# Side-chain swaps in an antibody Fv directed at ribosomal protein L14e

The binder covers a mostly helical surface of the 50S ribosomal protein L14e, together with an adjoining strand and loops. This surface mixes hydrophobic side chains and small serines with several charged residues.

Target sequence: MLEPGRVVLKIAGREAGKYAVIVDTVKDNFVLITGPKSITGVKRRKCNIDHIEPTEHKFDVKQDVDDSSLENIWKSSGLIEKLEIKVPIKREFKKKEPVEKKKK

Starting Fv: VH: QITLKESGPTLVKPTQTLTLTCSFSGFSTKELGIHVGWIRQPPGKALEWLALIYNLGGDDHTTSLKTRLTISKDTSKNQVVLTMTNMDPVDTATYYCARYRFNISSSTLIIDIWGQGTTVTVSS VL: ELVLTQPPSVSAAPGQKVTISCSGSSSNFDSFYISWYQQLPGTAPKLLIYDNNKRASGIPDRFSGSKSGTSATLGITGLQTGDEADYYCGTWDVSLDVYVFGGGTELTVL

Predicted structure:
Amino acid sequence: MLEPGRVVLKIAGREAGKYAVIVDTVKDNFVLITGPKSITGVKRRKCNIDHIEPTEHKFDVKQDVDDSSLENIWKSSGLIEKLEIKVPIKREFKKKEPVEKKKK
Amino acid sequence: QITLKESGPTLVKPTQTLTLTCSFSGFSTKELGIHVGWIRQPPGKALEWLALIYNLGGDDHTTSLKTRLTISKDTSKNQVVLTMTNMDPVDTATYYCARYRFNISSSTLIIDIWGQGTTVTVSS
Amino acid sequence: ELVLTQPPSVSAAPGQKVTISCSGSSSNFDSFYISWYQQLPGTAPKLLIYDNNKRASGIPDRFSGSKSGTSATLGITGLQTGDEADYYCGTWDVSLDVYVFGGGTELTVL
Repeated sequence: MLEPGRVVLKIAGREAGKYAVIVDTVKDNFVLITGPKSITGVKRRKCNIDHIEPTEHKFDVKQDVDDSSLENIWKSSGLIEKLEIKVPIKREFKKKEPVEKKKK
Repeated sequence: QITLKESGPTLVKPTQTLTLTCSFSGFSTKELGIHVGWIRQPPGKALEWLALIYNLGGDDHTTSLKTRLTISKDTSKNQVVLTMTNMDPVDTATYYCARYRFNISSSTLIIDIWGQGTTVTVSS
Repeated sequence: ELVLTQPPSVSAAPGQKVTISCSGSSSNFDSFYISWYQQLPGTAPKLLIYDNNKRASGIPDRFSGSKSGTSATLGITGLQTGDEADYYCGTWDVSLDVYVFGGGTELTVL
């Protein structure tokens, strides 16, 4: 069933092999999904239903649930481990500063 | 049979660091959606949630005490450790270790098993 | 952060029914799943009710839970003197990743 809260596997495109959660239905052929990116690497976006396969897992969430709440659900669910999800390495936006303090 | 038992000092001085250990049996934090955390209760007062550690090693803390709390686990020993810095007389309480279970049908955490608690007094 | 408010105390005679309320400060309270905990004098809390209305294992059916609007209710029928305890509601606030307890209600059985 392709419904809000359904955990799906992407089977086509650059994100093939990654999990996501349906958060809304858009049209007969499209759903709105998110990993979220911080957990599964899948960005919140519209997705053709032919590119996803539903799993047996479904979260109880509101339609259009935000990514931060889904992140919290994922972390507590045990499904990251069960589905062997590799949490993406966060990209640094700035170089790290030296640990050493500098004073005038 | 599922049990959790708190251990550590019963008396600490102000400014000292408190370290409490939860030893549990009958389950493992390797089990899906099973987590361990801490709650405290000052004498005659309400329950206050402190912290939780997840199977994957991530953790969450109550906002007001976040800078004072560290939680860790040793899955091979079935132990979870809470560290609380800069103790003050207001931190005098019974400290409970508890098991949290994720319930997928409601997508929420439930505190389903509690330890006996250990009373920690911070001298004035 | 969600605040759960309970009456400080309630009382009733043995054999009677009592209800304990738990009201939430958030307009989306209907999306939270409420648990209830019993704390007998001098003991650790134990789970009574989870998911608003489901009894924990070994809890007799004279304990019940419900939730409607911005309030959840624990009901206890056939009151016994051994029910004299503090009762807490609680829930996981998934938006902030914190657990929230109500202030507790002292039940006196007279």

All structures and binding outcomes described here come from computation, and none has been measured. Residues are numbered sequentially along each chain, not by an antibody scheme. Binder residues are labelled VH or VL, and residues without a chain label belong to the target. Each mutant is compared with the parent sequence, meaning the best design up to that point.

## 1. VH p.Ile104Phe

Predicted affinity for the target after VH p.Ile104Phe is greatly improved. In CDR-H3, the isoleucine only grazes target His57, Lys58, Asp60 and Leu79, whereas the phenylalanine rests against Phe59, Ser77 and Leu79. VH Gly33 also gains a backbone-to-backbone hydrogen bond with Ser77. The larger, flat ring probably fills a hydrophobic space that isoleucine leaves open, helping CDR-H1 to settle as well. This mutant becomes the parent sequence.

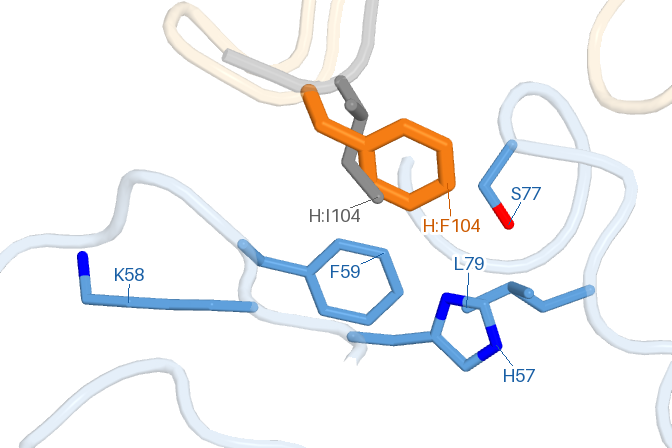
VH p.Ile104Phe, with the old side chain in gray, the new one in orange, and target His57, Lys58, Phe59, Ser77 and Leu79 in blue. Here and below, any dashes link polar atoms that lie close in one sampled model; the text counts only contacts that most of the models share.

## 2. VL p.Tyr33Asn

Computed against the parent sequence, VL p.Tyr33Asn is positive for binding. The CDR-L1 tyrosine hydrogen-bonds to target Asp60, while the asparagine has no lasting contact with the target. The contacts do not explain why giving up this bond helps. The swap is carried forward.

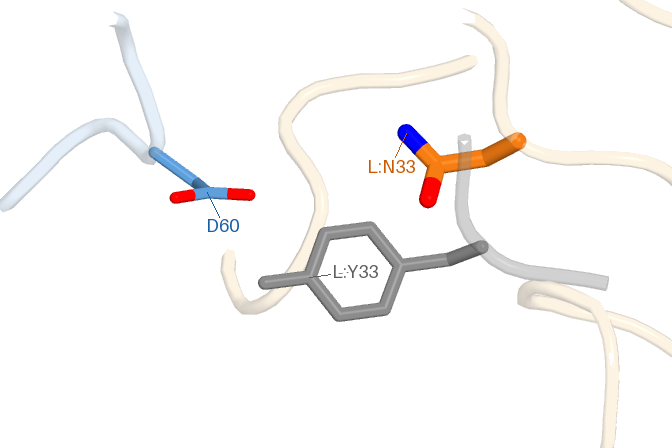
VL p.Tyr33Asn, shown with target Asp60.

## 3. VH p.Ser106Tyr

The VH p.Ser106Tyr mutant is predicted to engage the target less strongly than the parent sequence does. Both residues at this CDR-H3 position merely brush target Asp60, but the binder sits differently with tyrosine. The ring may need room that it cannot repay with new contacts. Serine is retained.

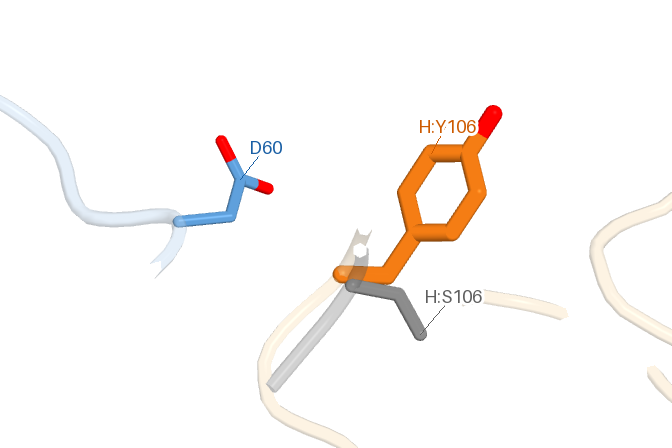
VH p.Ser106Tyr, shown with target Asp60.

## 4. VL p.Asp97Asn

For VL p.Asp97Asn, modelled binding holds about steady. The CDR-L3 aspartate lies against target Asn72 and forms a salt bridge with Lys75. The neutral asparagine loses the bridge but stays against Asn72 and hydrogen-bonds to it. One polar interaction may offset the other, or the bridge may contribute little. The swap is not adopted.

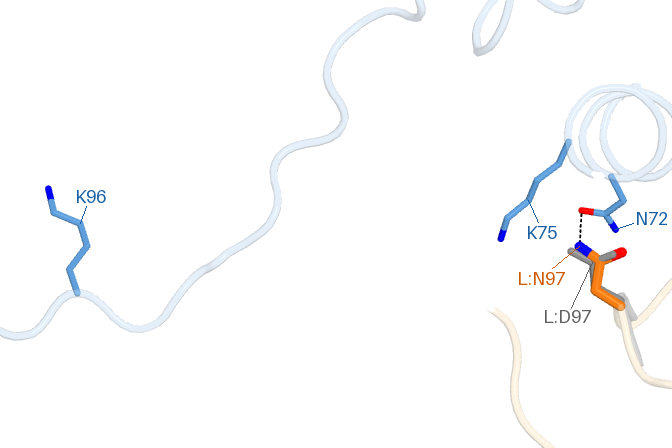
VL p.Asp97Asn, shown with target Asn72, Lys75 and Lys96.

## 5. VH p.Leu56Val

With VH p.Leu56Val, the binder is expected to bind the target less avidly. Either side chain at this CDR-H2 position contacts target Ile80 and Glu81. Elsewhere, Asn72 loses its hydrogen bond to the VL Val94 backbone and gains bonds to VH Tyr54 and VL Trp92, the latter also packing against it. These exchanges do not clearly explain the decline, although the shorter valine may cover Ile80 less well. Leucine stays.

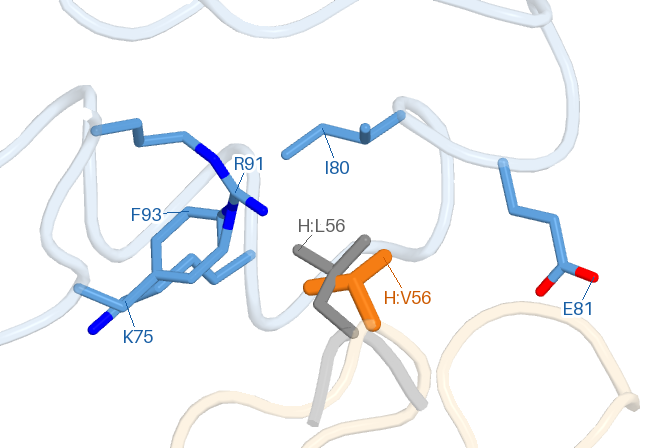
VH p.Leu56Val, shown with target Lys75, Ile80, Glu81, Arg91 and Phe93.

## 6. VH p.Phe102Asn

VH p.Phe102Asn yields a binder predicted to grip the target far less firmly than the parent sequence. The CDR-H3 phenylalanine spans target Phe59, Ile73, Ser76 and Ser77. With asparagine, the binder cannot be placed reliably on the target. A small polar amide presumably cannot replace such a broad nonpolar face, and the swap is dropped.

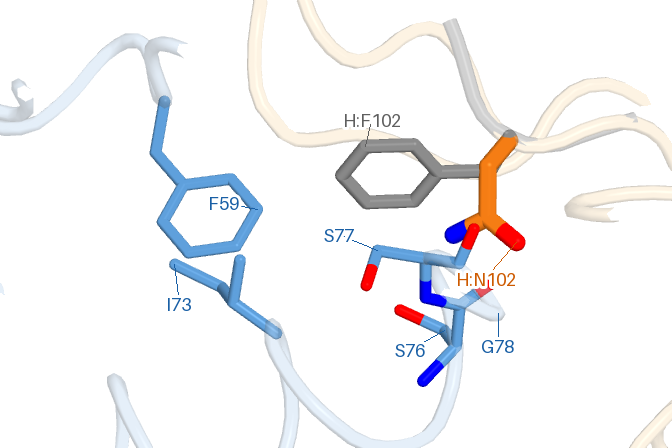
VH p.Phe102Asn laid onto the parent sequence's pose, with target Phe59, Ile73, Ser76, Ser77 and Gly78.

## 7. VH p.Gly33His

Computed affinity after VH p.Gly33His is reduced. The CDR-H1 glycine forms a main-chain hydrogen bond with target Ser77, whereas histidine only skims Ser76 and Ser77. Contacts appear between VH Leu32 and Glu81, VH Tyr54 and Asn72, and VL Ser31 and Lys62. However, hydrophobic packing is lost between VH Leu32 and Leu79, VH Leu56 and Ile80, and VH Phe102 and Phe59. The added side chain likely holds the two backbones apart, so glycine remains in the parent sequence as the better fit.

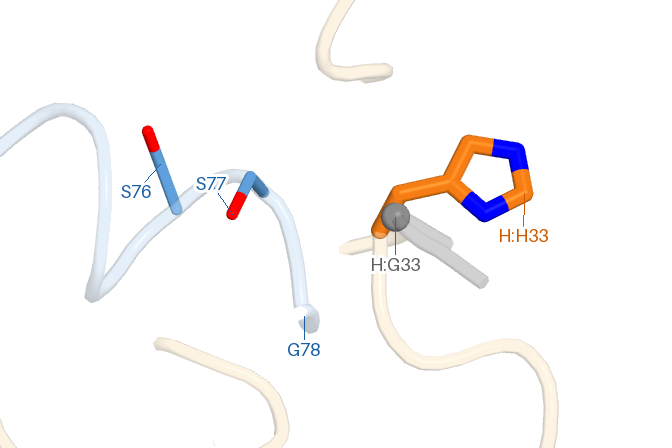
VH p.Gly33His, shown with target Ser76, Ser77 and Gly78.

## 8. VH p.Leu109Tyr

Set against the parent sequence, VH p.Leu109Tyr is computed to be strongly negative for binding. The CDR-H3 leucine sits against target Ser76, and the tyrosine mutant gives no dependable model of the complex. Several binder residues converge on that serine, so there is probably no room for a long, rigid ring. The swap is not kept.

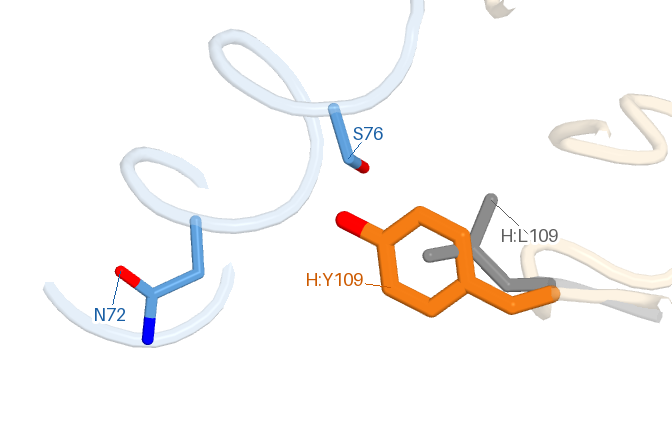
VH p.Leu109Tyr, shown with target Asn72 and Ser76.

## 9. VH p.Phe104Tyr

The VH p.Phe104Tyr mutant is modelled as engaging the target far less strongly than the parent sequence. Phenylalanine nestles against target Phe59, Ser77 and Leu79, but with tyrosine the binding geometry becomes uncertain. The only chemical difference is a hydroxyl, which may clash or be buried without a hydrogen-bond partner. Phenylalanine is retained.

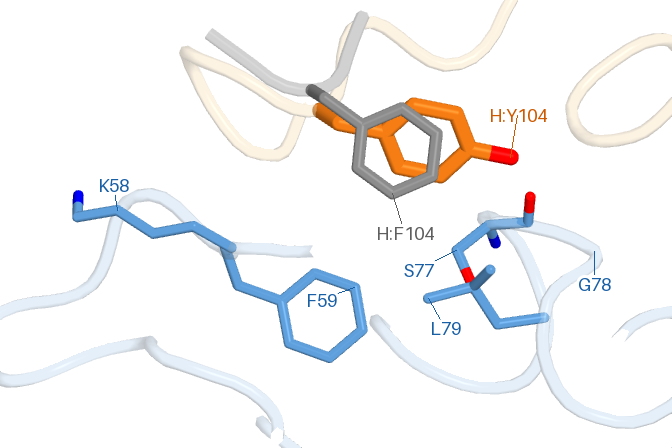
VH p.Phe104Tyr laid onto the parent sequence's pose, with target Lys58, Phe59, Ser77, Gly78 and Leu79.

## 10. VH p.Phe104Ile

For VH p.Phe104Ile, which restores the starting residue, predicted binding deteriorates sharply. Packing against target Phe59, Ser77 and Leu79 gives way to glancing contact with His57, Lys58 and Asp60, and the binder shifts. VH Leu32 trades Leu79 for Glu81, VL Ser31 reaches Lys62, and VH Gly33 loses its bond to Ser77. This mirrors the first mutant and supports the inference that the ring helps position CDR-H1. The parent sequence is unchanged.

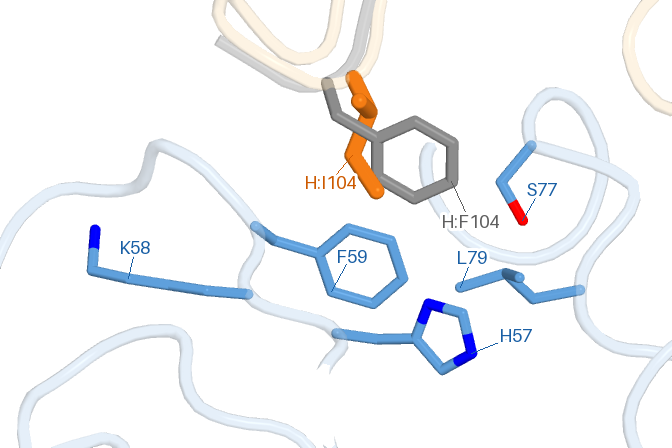
VH p.Phe104Ile, shown with target His57, Lys58, Phe59, Ser77 and Leu79.

## 11. VH p.Gly33Leu

With VH p.Gly33Leu, the binder is expected to bind much less avidly. Glycine bonds to the backbone of target Ser77, while the leucine mutant has no convincing docked arrangement. Since polar histidine and nonpolar leucine both fare poorly here, bulk is the likelier problem than polarity. Glycine stays.

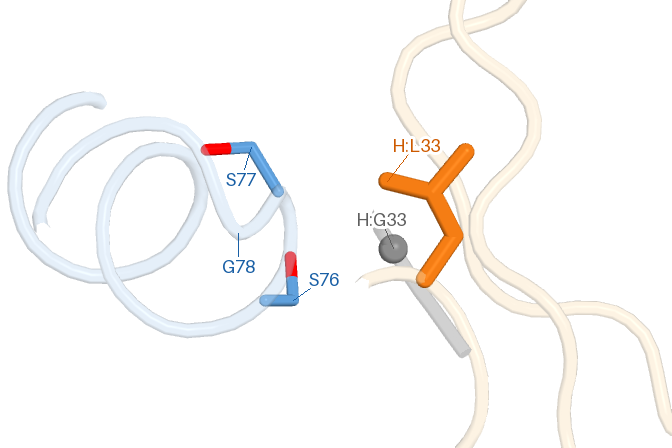
VH p.Gly33Leu, shown with target Ser76, Ser77 and Gly78.

## 12. VH p.Leu32Asp

VH p.Leu32Asp yields a binder with a weaker predicted grip than the parent sequence. The CDR-H1 leucine covers target Gly78, Leu79 and Lys82, whereas aspartate makes only marginal contact with Ser77, Gly78 and Lys82. No salt bridge forms despite the nearby lysine, suggesting that this patch rewards nonpolar coverage more than an opposite charge. The swap is set aside.

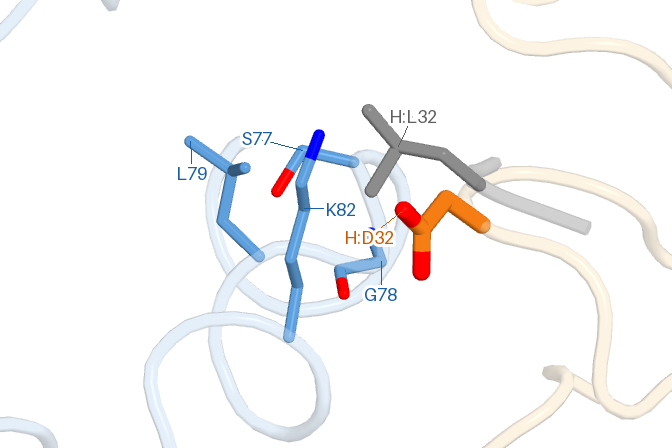
VH p.Leu32Asp, shown with target Ser77, Gly78, Leu79 and Lys82.

## 13. VL p.Asp97Gly

Modelled affinity after VL p.Asp97Gly is improved. Glycine gives up the salt bridge to target Lys75 and scarcely reaches Asn72, but the backbone of nearby VL Ser95 gains hydrogen bonds to Ser68 and Asn72. Meanwhile, VH Leu32 loses its packing with Leu79, and VH Phe102 and VH Phe104 lose theirs with Phe59. Asparagine also removes the charge without a predicted benefit, so the gain plausibly comes from glycine's small size or flexibility letting CDR-L3 settle against the helix. This mutant becomes the parent sequence.

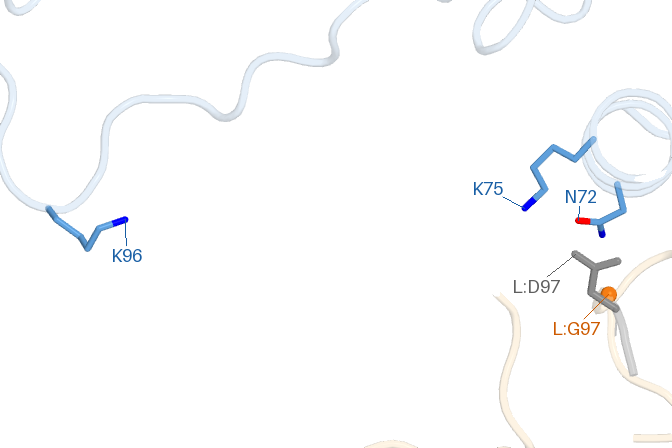
VL p.Asp97Gly, shown with target Asn72, Lys75 and Lys96.

## 14. VH p.Phe102Thr

Computed against the parent sequence, VH p.Phe102Thr is strongly negative for binding. The phenylalanine here presses on target Ile73, Ser76 and Ser77, and no trustworthy placement emerges with threonine. As with asparagine, a small polar side chain probably leaves the center of the interface underfilled. Phenylalanine is kept.

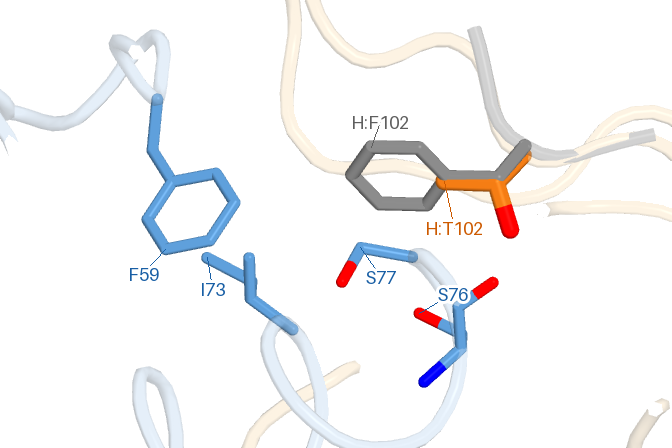
VH p.Phe102Thr laid onto the parent sequence's pose, with target Phe59, Ile73, Ser76 and Ser77.

## 15. VH p.Asn55Leu

The VH p.Asn55Leu mutant is predicted to engage the target about as strongly as the parent sequence. The CDR-H2 asparagine hydrogen-bonds to target Glu81. Leucine makes no persistent contact, and neighboring VH Leu56 no longer packs against Ile80. The bond to Glu81 seems to add little, perhaps because water can satisfy the same groups. The swap is not carried forward.

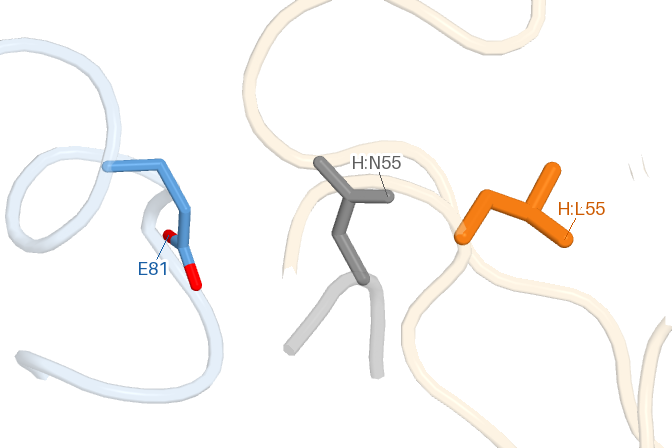
VH p.Asn55Leu, shown with target Glu81.

## The resulting design and the target's preferences

The best design overall combines VH p.Ile104Phe, VL p.Tyr33Asn and VL p.Asp97Gly. It is predicted to bind far better than the starting Fv, and its interface is modelled with confidence.

Final Fv: VH: QITLKESGPTLVKPTQTLTLTCSFSGFSTKELGIHVGWIRQPPGKALEWLALIYNLGGDDHTTSLKTRLTISKDTSKNQVVLTMTNMDPVDTATYYCARYRFNFSSSTLIIDIWGQGTTVTVSS VL: ELVLTQPPSVSAAPGQKVTISCSGSSSNFDSFNISWYQQLPGTAPKLLIYDNNKRASGIPDRFSGSKSGTSATLGITGLQTGDEADYYCGTWDVSLGVYVFGGGTELTVL

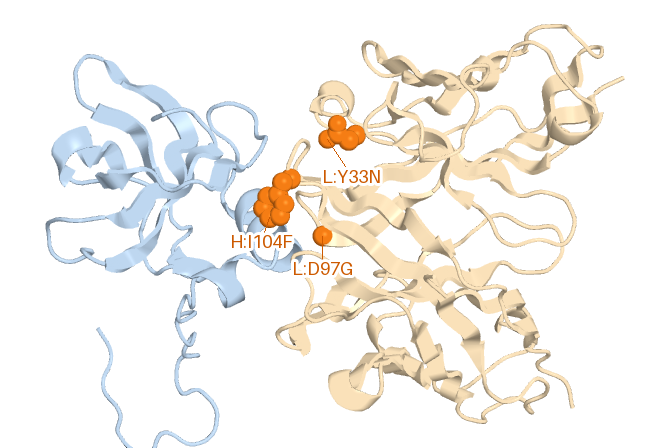
The whole final complex, with the target in pale blue, the binder in pale orange and the side chains that differ from the start as orange spheres.

The predictions favor a nonpolar CDR-H3 core over target Ile73, Ser76, Ser77 and Leu79, built from VH Phe102, VH Phe104 and VH Leu109. Beside it, they favor VH Gly33, whose backbone meets that of Ser77, and leucines at VH 32 and VH 56 to cover the stretch from Gly78 to Lys82. In VL, they prefer asparagine to tyrosine at position 33, and glycine at position 97, which accompanies added CDR-L3 backbone bonds to Ser68 and Asn72. The side-chain interactions of VL Tyr33 with Asp60, VL Asp97 with Lys75 and VH Asn55 with Glu81 appear dispensable.

The largest predicted penalties come from small polar residues at VH 102, isoleucine or tyrosine at VH 104, tyrosine at VH 109 and leucine at VH 33. Histidine at VH 33, aspartate at VH 32, valine at VH 56 and tyrosine at VH 106 are also disfavored. In these models, the target rewards closely fitted hydrophobic side chains, with glycine where the binder's backbone needs to come near.